The surface this antibody covered on the tail assembly chaperone E/41/14-like protein from Camelimonas lactis was mostly helical, with nonpolar side chains set among polar and acidic ones and a loop trailing off the last helix. Every structure here was computed, and each effect on binding reflects a prediction model's judgment of the interface rather than a measurement.

Target: MNSVTLSKPVTVSGQTYTTLTLREPKARDLLAGDHVTGETRKSYALMASLCDVELAVIEELALPDLQAVSEAFAAAMGNGQPPAGAGASQ

Starting Fv: VH: QVQLVQSGAEVKKPGSSVKVSCKASGGTLGNSTVGWVRQAPGQGLEWVGSVNPSSGFTNYARKFQGRVTITADKSSNIAYMELTSLRFEDTAVYYCARRGLDEDSGLFGFLSGAMDVWGQGTTVTVSS VL: QSALTQPPSASGSPGQSVTISCTGTYNDIEGFFHYSWYQQHAGKVPKLMIFEDNVRPSGVPDRFSGSKSGNTASLTVSGLQAEDEADYYCSSLGLLTQRAVFGGGTKLTVL

A model of the two together, with the target as the first chain:
């Protein structure tokens, strides 16, 4: 499980997020974009699904935080390597 | 003005390894992802992989998975690419480049992965 | 083979406009939705000309423009000049995979 600490907290629907935690992906997560309009928003919906948050949370991220969430999403889907894995052998 | 300065040319034998360095000068690597792109003689640009010096996240093109290691030392402002089990087809110029999240490229380069500052290139020749 | 397809060559006379295409495959898993363009003169390092489909970095002449329609990105060079003779590459980042890709390149000849 990967967590991202946000450099700028996000408040959506009265809840403030300072950390987003990505769970292990399930097949249903690949469907999260099916009813979302817009190429980029479909991708955000997949990220939101793994973070178990509303789409609006991803949409409100500062860009450096979106970069970190995108990296964590890629790692969770088997693409790339999270920080601990790459740096551990140095 | 940030510049990326790469290590010098290498001549290597098949089966050996090469490690190319890329140092930021006139600034820092900061939060900018460093990408590695190669170009074989007479050929196009090919993405090898990248590292985010801030998070430590790395990713590699599928064809290089298992043979490449890309790292960054944020304190020294140096990124590295090591390619192992060298083959003749690995003969190329290897560029490092910074992915734009700084003032020069703006935040908008994030979505396309735009690389706004390029190193001078390092020629790696694999021959027996 | 690249996931981004460019014509291998393009040409035009001084003062004309030339458009270079870059066609990718839409894929929810890869997320190749936004494009950059690079110019490379022979023996030189690549230079970023367009990012985010249609934005010019500071210092790039306004005769270079980019656009996107569906899964096809386009680079248009208007008022063609001899110095525009170079190789041009499109590139995209997979938003969901964080892997980048380059097109095969287009050699632009100024007649």

Numbering runs sequentially along each chain, without an antibody scheme. Antibody residues are marked heavy or light, and unmarked residues belong to the target. At the start, heavy CDR-H2 covered E71 and the loop at G80 and Q81, while CDR-H3 lay against L63, L66 and Q67. Light CDR-L1 met E39 and T40, and CDR-L3 reached from S43 and M47 across to F73 and N79. Each round was compared with the parent sequence, meaning the best design up to that point.

Round 1 combined heavy R99G, light H34I and light T97S. Heavy R99 had no steady target contact, light H34 hydrogen-bonded to T40, and light T97 rested against N79. Predicted affinity was lower. Light S97 still met N79, but isoleucine could not replace the bond to T40. That loss may have mattered, as may the flexibility of a new glycine in CDR-H3.

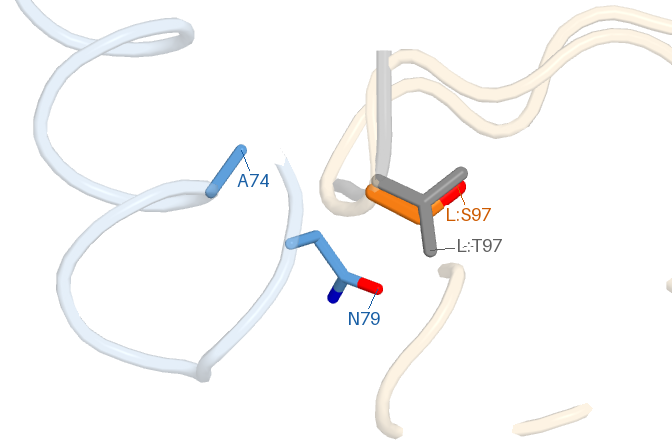
Light T97S near target A74 and N79, with the old side chain gray, the new one orange and target residues blue. Each close-up shows one of several predicted models, with close polar atoms joined by dashes; some don't hold up in repeat predictions, and the text doesn't count them.

Round 2 tried heavy F57T, replacing a ring that lay across E71, A74, G80 and Q81. The modelled interaction got weaker. Threonine reached only E71, the pose shifted, and the hydrogen bonds from heavy S55 to E71 and heavy N59 to G80 disappeared. A small side chain apparently could not span the helix and the adjoining loop.

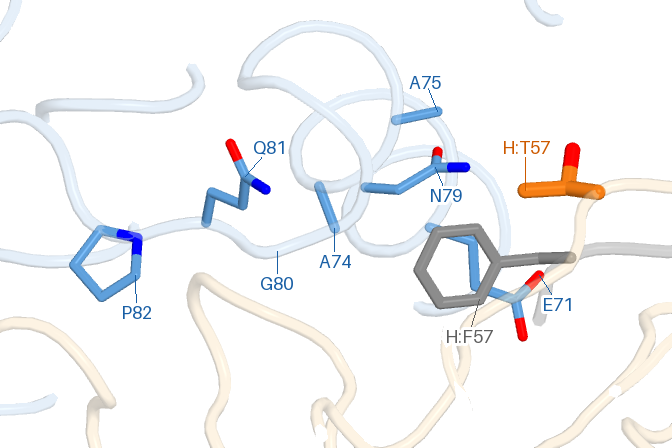
Heavy F57T with target E71, A74, A75 and N79 to P82.

In round 3, heavy N59S shortened a residue that sat against G80 and hydrogen-bonded to its backbone. Predicted affinity was essentially unchanged. Serine only grazed N79, suggesting that the bond to G80 had contributed little.

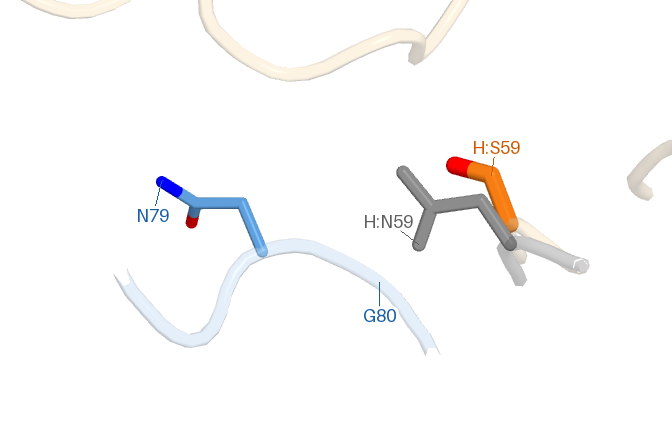
Heavy N59S beside target N79 and G80.

Round 4 brought in heavy S55W, light D28F and light T97G. The original residues had, respectively, hydrogen-bonded to E71, brushed K42 and leaned on N79. The variant was expected to be a much weaker binder. The model could not place it reliably, so there were no new contacts to interpret. Trading a small hydroxyl for a bulky indole beside E71 was one plausible cause.

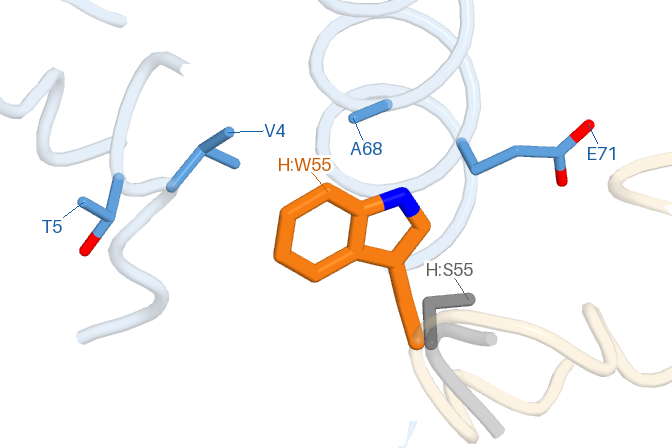
Heavy S55W with target V4, T5, A68 and E71.

Round 5 made heavy F57Y, heavy T58I and light Y26P. Heavy F57 bridged helix and loop, heavy T58 formed a backbone-to-backbone hydrogen bond with Q81, and light Y26 touched E39. The modelled interaction stayed about as strong. Heavy Y57 covered E71, A72, A75 and Q81 to P83, heavy I58 kept the backbone bond, and light P26 lost touch with the target. Keeping a large ring at heavy 57 probably helped preserve the fit.

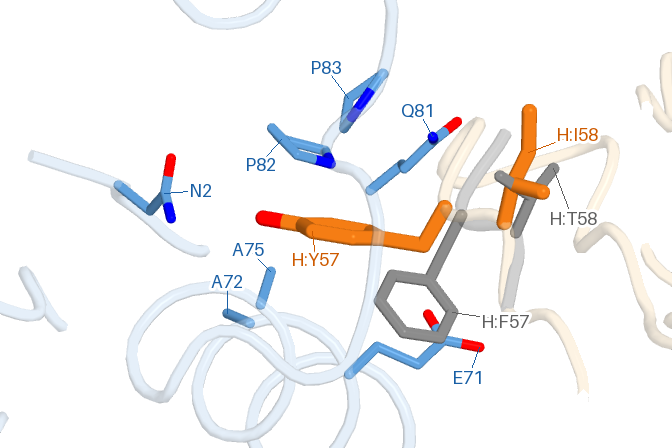
Heavy F57Y and T58I with target N2, E71, A72, A75 and Q81 to P83.

Round 6 was heavy G100N, at a CDR-H3 position with no steady target contact. This change was predicted to improve binding, and it entered the parent sequence. The asparagine made no steady contact either, but heavy L101 now met Q67, and heavy F108 took over from heavy L107 against L63. Replacing glycine restricts a backbone, so the benefit may have come from reshaping the loop.

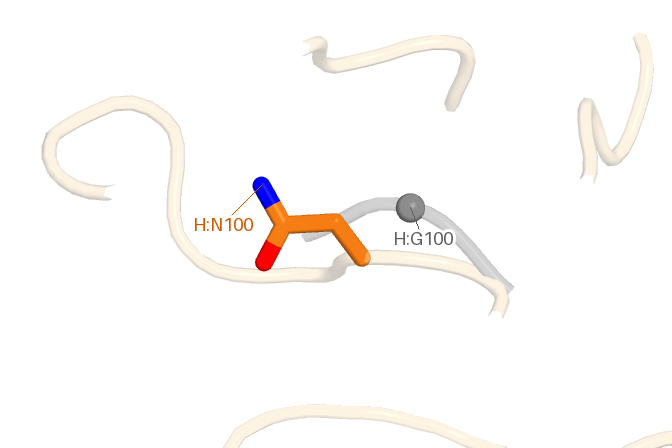
Heavy G100N, with no target residue close enough to draw.

Round 7 paired heavy F110R with light L96I. Heavy F110 had packed against L66 and Q67, and light L96 against S43, L46 and F73. Predicted affinity fell sharply, and no dependable pose emerged. Both sites were largely nonpolar, so a charged arginine or isoleucine's branching near the backbone could have disrupted the fit.

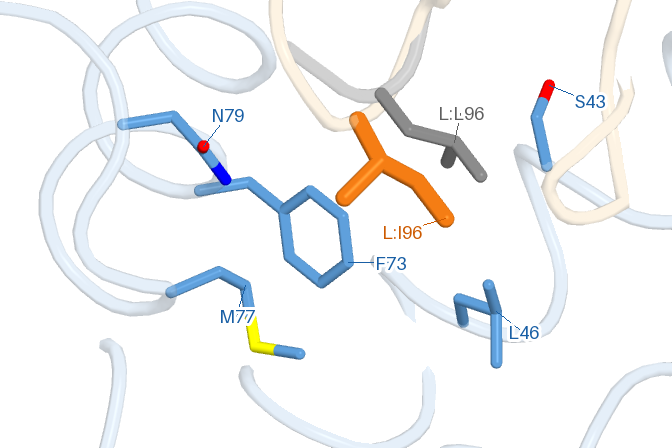
Light L96I with target S43, L46, F73, M77 and N79.

Round 8 introduced heavy N52H, S55N and R99Y. Heavy N52 and S55 both hydrogen-bonded to E71, and in this parent heavy R99 did the same with Q67. The set was predicted to impair binding severely. With the placement uncertain, no single cause could be identified, although resizing the residues around E71 may have spoiled their hydrogen-bond geometry.

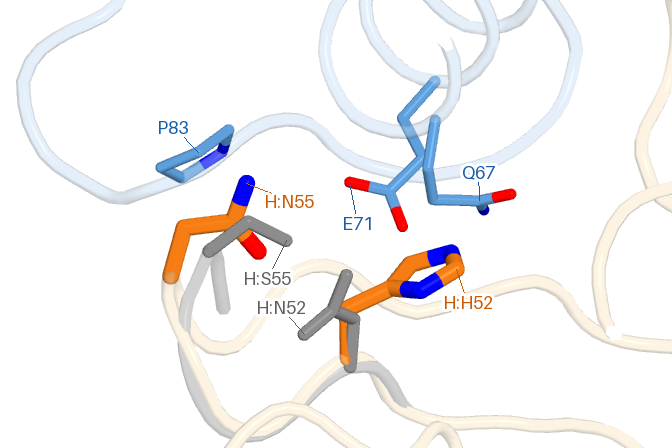
Heavy S55N and N52H, laid onto the parent's pose, with target Q67, E71 and P83.

Round 9 tested heavy F57V and M115L. The phenylalanine contacted E71, G80 and Q81, while the methionine had no steady target partner. The modelled interaction got much weaker. As with threonine, valine reached only E71, the pose moved, and the bonds from heavy S55 and N59 were lost. This suggested that hydrophobicity could not make up for lost reach, though heavy M115L may have contributed.

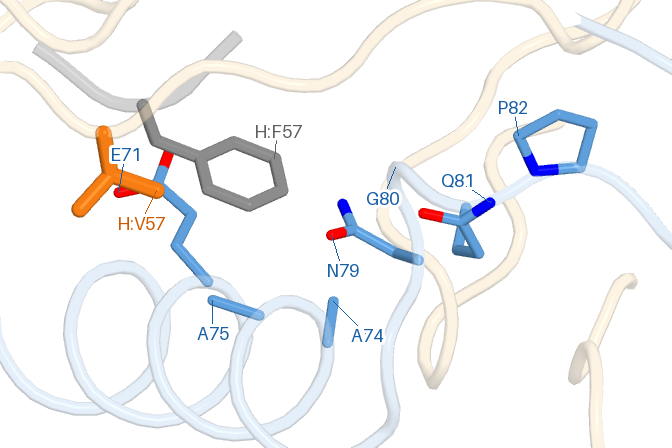
Heavy F57V with target E71, A74, A75 and N79 to P82.

In round 10, heavy F110W enlarged the ring lying against L66 and Q67. Predicted affinity held about level. Tryptophan stayed on Q67 but no longer packed against L66, so the site seemed to accept a larger aromatic without rewarding it.

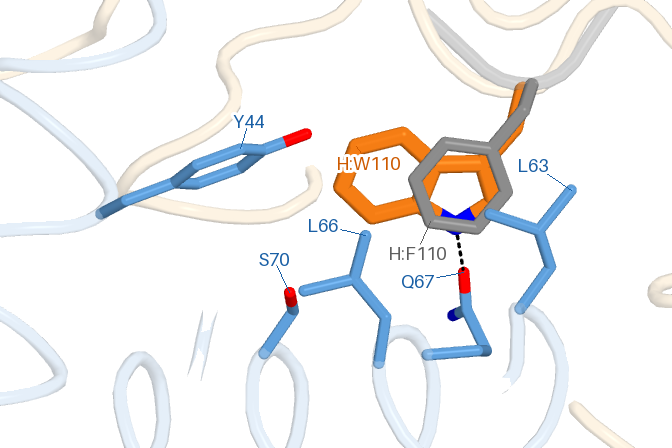
Heavy F110W with target Y44, L63, L66, Q67 and S70.

Round 11 combined heavy N59F, light I29L and light F33Y. Heavy N59 was bonded to the G80 backbone, light I29 had no steady contact, and light F33 touched E39. This variant was expected to be a stronger binder, and all three changes were carried forward. Heavy F59 spread over E71, A74, N79 and G80, while heavy F57 left G80 and gained A72, A75 and P82. Light Y33 stayed on E39, and light L29 made no steady contact. Broader aromatic coverage was a plausible reason, but no change was tested alone.

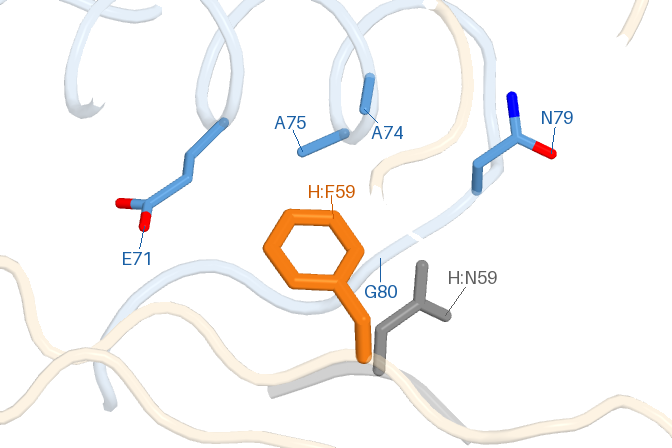
Heavy N59F with target E71, A74, A75, N79 and G80.

Round 12 made light Y33I, T97S and R99T. Light Y33 rested on E39 and light T97 on N79, to which light R99 was also hydrogen-bonded. The modelled interaction hardly changed in strength. Light I33 still met E39, light S97 bonded to N79 through its backbone, and light T99 merely brushed it. The arginine's bonds therefore looked replaceable.

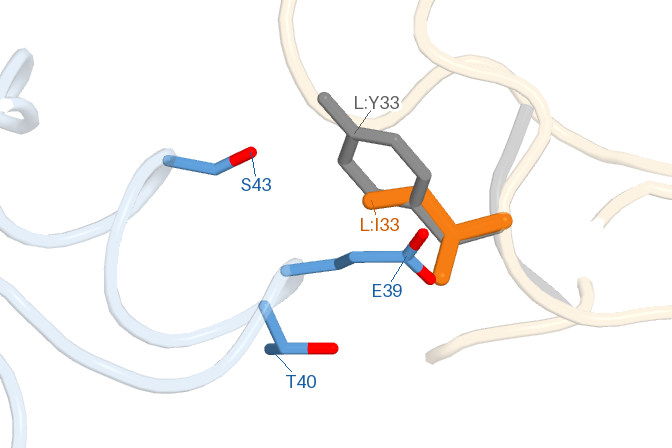
Light Y33I with target E39, T40 and S43.

Round 13 paired heavy F57H with light T97L. The heavy-chain ring now covered E71, A72, A75 and Q81 to P83, and light T97 touched N79. Predicted affinity dropped. Light L97 kept its contact and added a backbone bond to N79, but heavy H57 only skimmed the target, and the bonds from heavy S55 to E71 and light H34 to T40 were lost. The smaller, more polar ring probably suited the alanine and proline surface poorly.

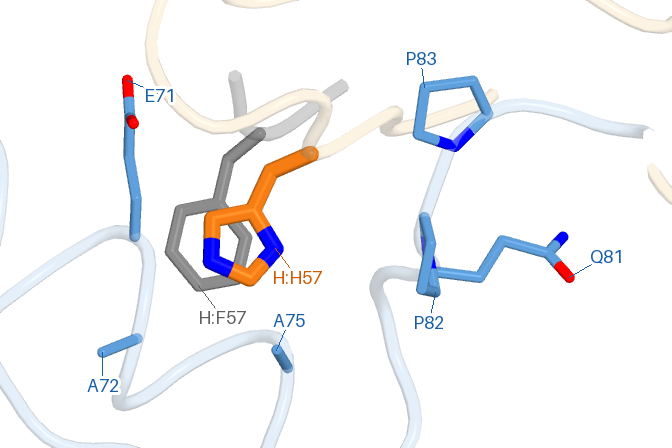
Heavy F57H with target E71, A72, A75 and Q81 to P83.

Round 14 tried heavy S54N and light L93F, at positions without steady target contacts. The modelled interaction got stronger, and both changes joined the parent sequence. Neither new side chain engaged the target, but light L95 now packed against S70 and light Q98 hydrogen-bonded to it. An indirect adjustment of CDR-L3 was possible, though the contacts did not show which change was responsible.

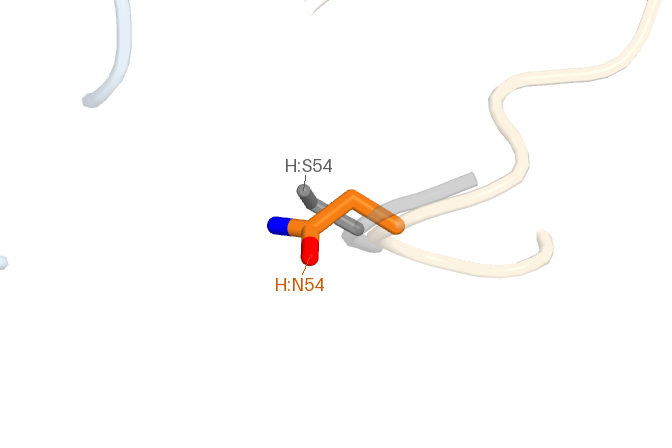
Heavy S54N, with no target residue near enough to draw.

Round 15 combined heavy T58Y with heavy F59N. Heavy T58 held the backbone bond to Q81, and heavy F59 covered E71, A74, N79 and G80. Predicted affinity remained about the same. Tyrosine kept the bond and added packing on Q81, while asparagine regained its bond to G80 and heavy F57 withdrew from A72, A75 and P82. The gains may have offset the losses, or heavy F59 may have mattered less than its contacts suggested.

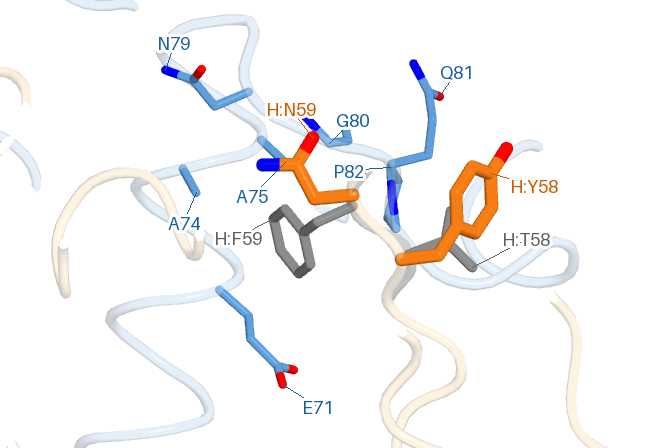
Heavy F59N and T58Y with target E71, A74, A75 and N79 to P82.

Round 16 paired heavy T58Y, at the backbone link to Q81, with light H34F, where the histidine now only grazed T40. The pair was predicted to impair binding. Heavy Y58 again packed on Q81, but light F34 made no steady contact, and heavy R99 and L101 both lost Q67. Light H34 may have been helping to position CDR-H3.

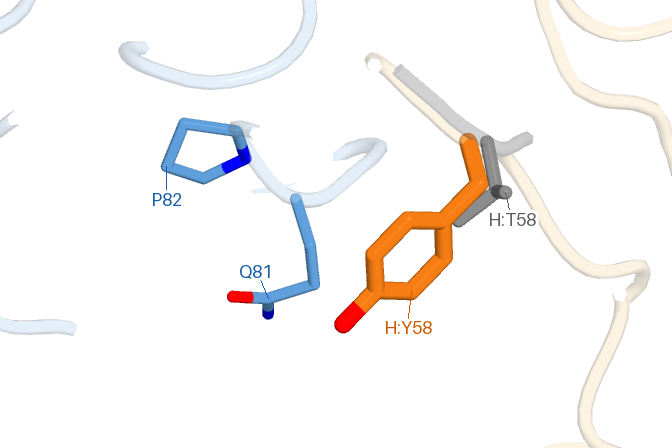
Heavy T58Y beside target Q81 and P82.

Round 17 made heavy F59N and light H34F, replacing the ring over E71, A74, N79 and G80 and the histidine near T40. The result was expected to be a weaker binder. Heavy N59 bonded to G80, light F34 again had no steady partner, and light D28 came close to the like-charged target D34. Since the two heavy-chain changes had been tolerated together in round 15, light H34F was the likeliest cause here and in round 16, though it was never isolated.

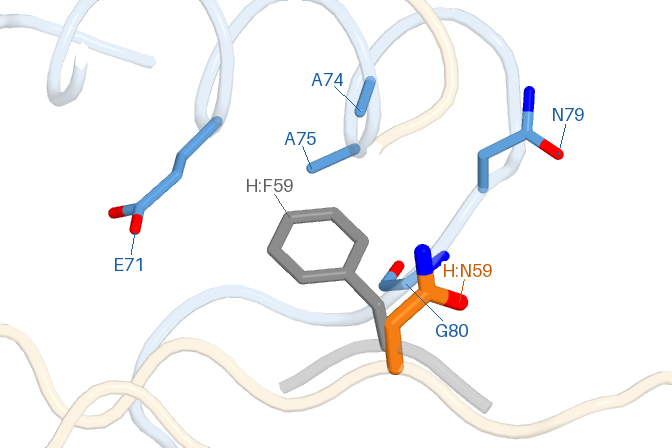
Heavy F59N with target E71, A74, A75, N79 and G80.

The best design overall came from round 14, carrying heavy S54N, N59F and G100N with light I29L, F33Y and L93F. Its interface was modelled with confidence, and its predicted affinity was far higher than the starting antibody's.

Final Fv: VH: QVQLVQSGAEVKKPGSSVKVSCKASGGTLGNSTVGWVRQAPGQGLEWVGSVNPNSGFTFYARKFQGRVTITADKSSNIAYMELTSLRFEDTAVYYCARRNLDEDSGLFGFLSGAMDVWGQGTTVTVSS VL: QSALTQPPSASGSPGQSVTISCTGTYNDLEGFYHYSWYQQHAGKVPKLMIFEDNVRPSGVPDRFSGSKSGNTASLTVSGLQAEDEADYYCSSFGLLTQRAVFGGGTKLTVL

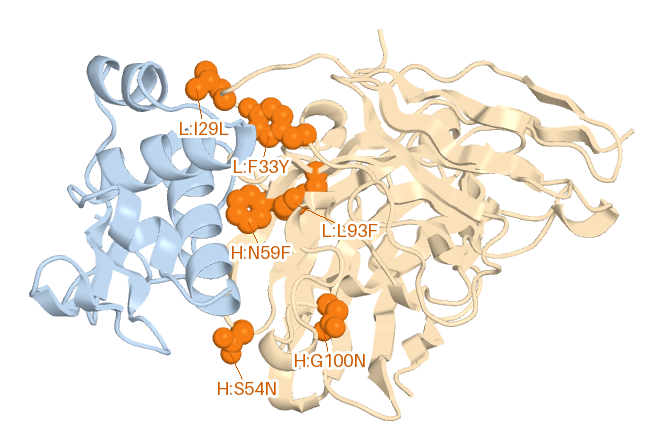
The final complex, with the target pale blue, the antibody pale orange and side chains that differ from the start as orange spheres.

The predictions most clearly favored a large aromatic at heavy 57, covering the helix around E71 and the loop from Q81 to P83. Phenylalanine or tyrosine suited it, whereas variants with threonine, valine or histidine fared worse. They also favored keeping the small polar heavy N52 and S55 on E71, an aromatic at heavy 110 by L66 and Q67, leucine at light 96 against S43, M47 and F73, and histidine at light 34. The evidence for these came largely from combined changes, which argued against extra bulk beside E71, charge at heavy 110 and nonpolar replacements at light 34.

The edge around N79 to Q81 was more forgiving. Heavy 58 bonded through its backbone and accepted varied side chains, and heavy 59 took phenylalanine in the best design but tolerated small polar residues. Away from direct contact, the predictions favored asparagine over glycine at heavy 100 and the pairing of heavy N54 with light F93, probably for how they arranged the contacting loops.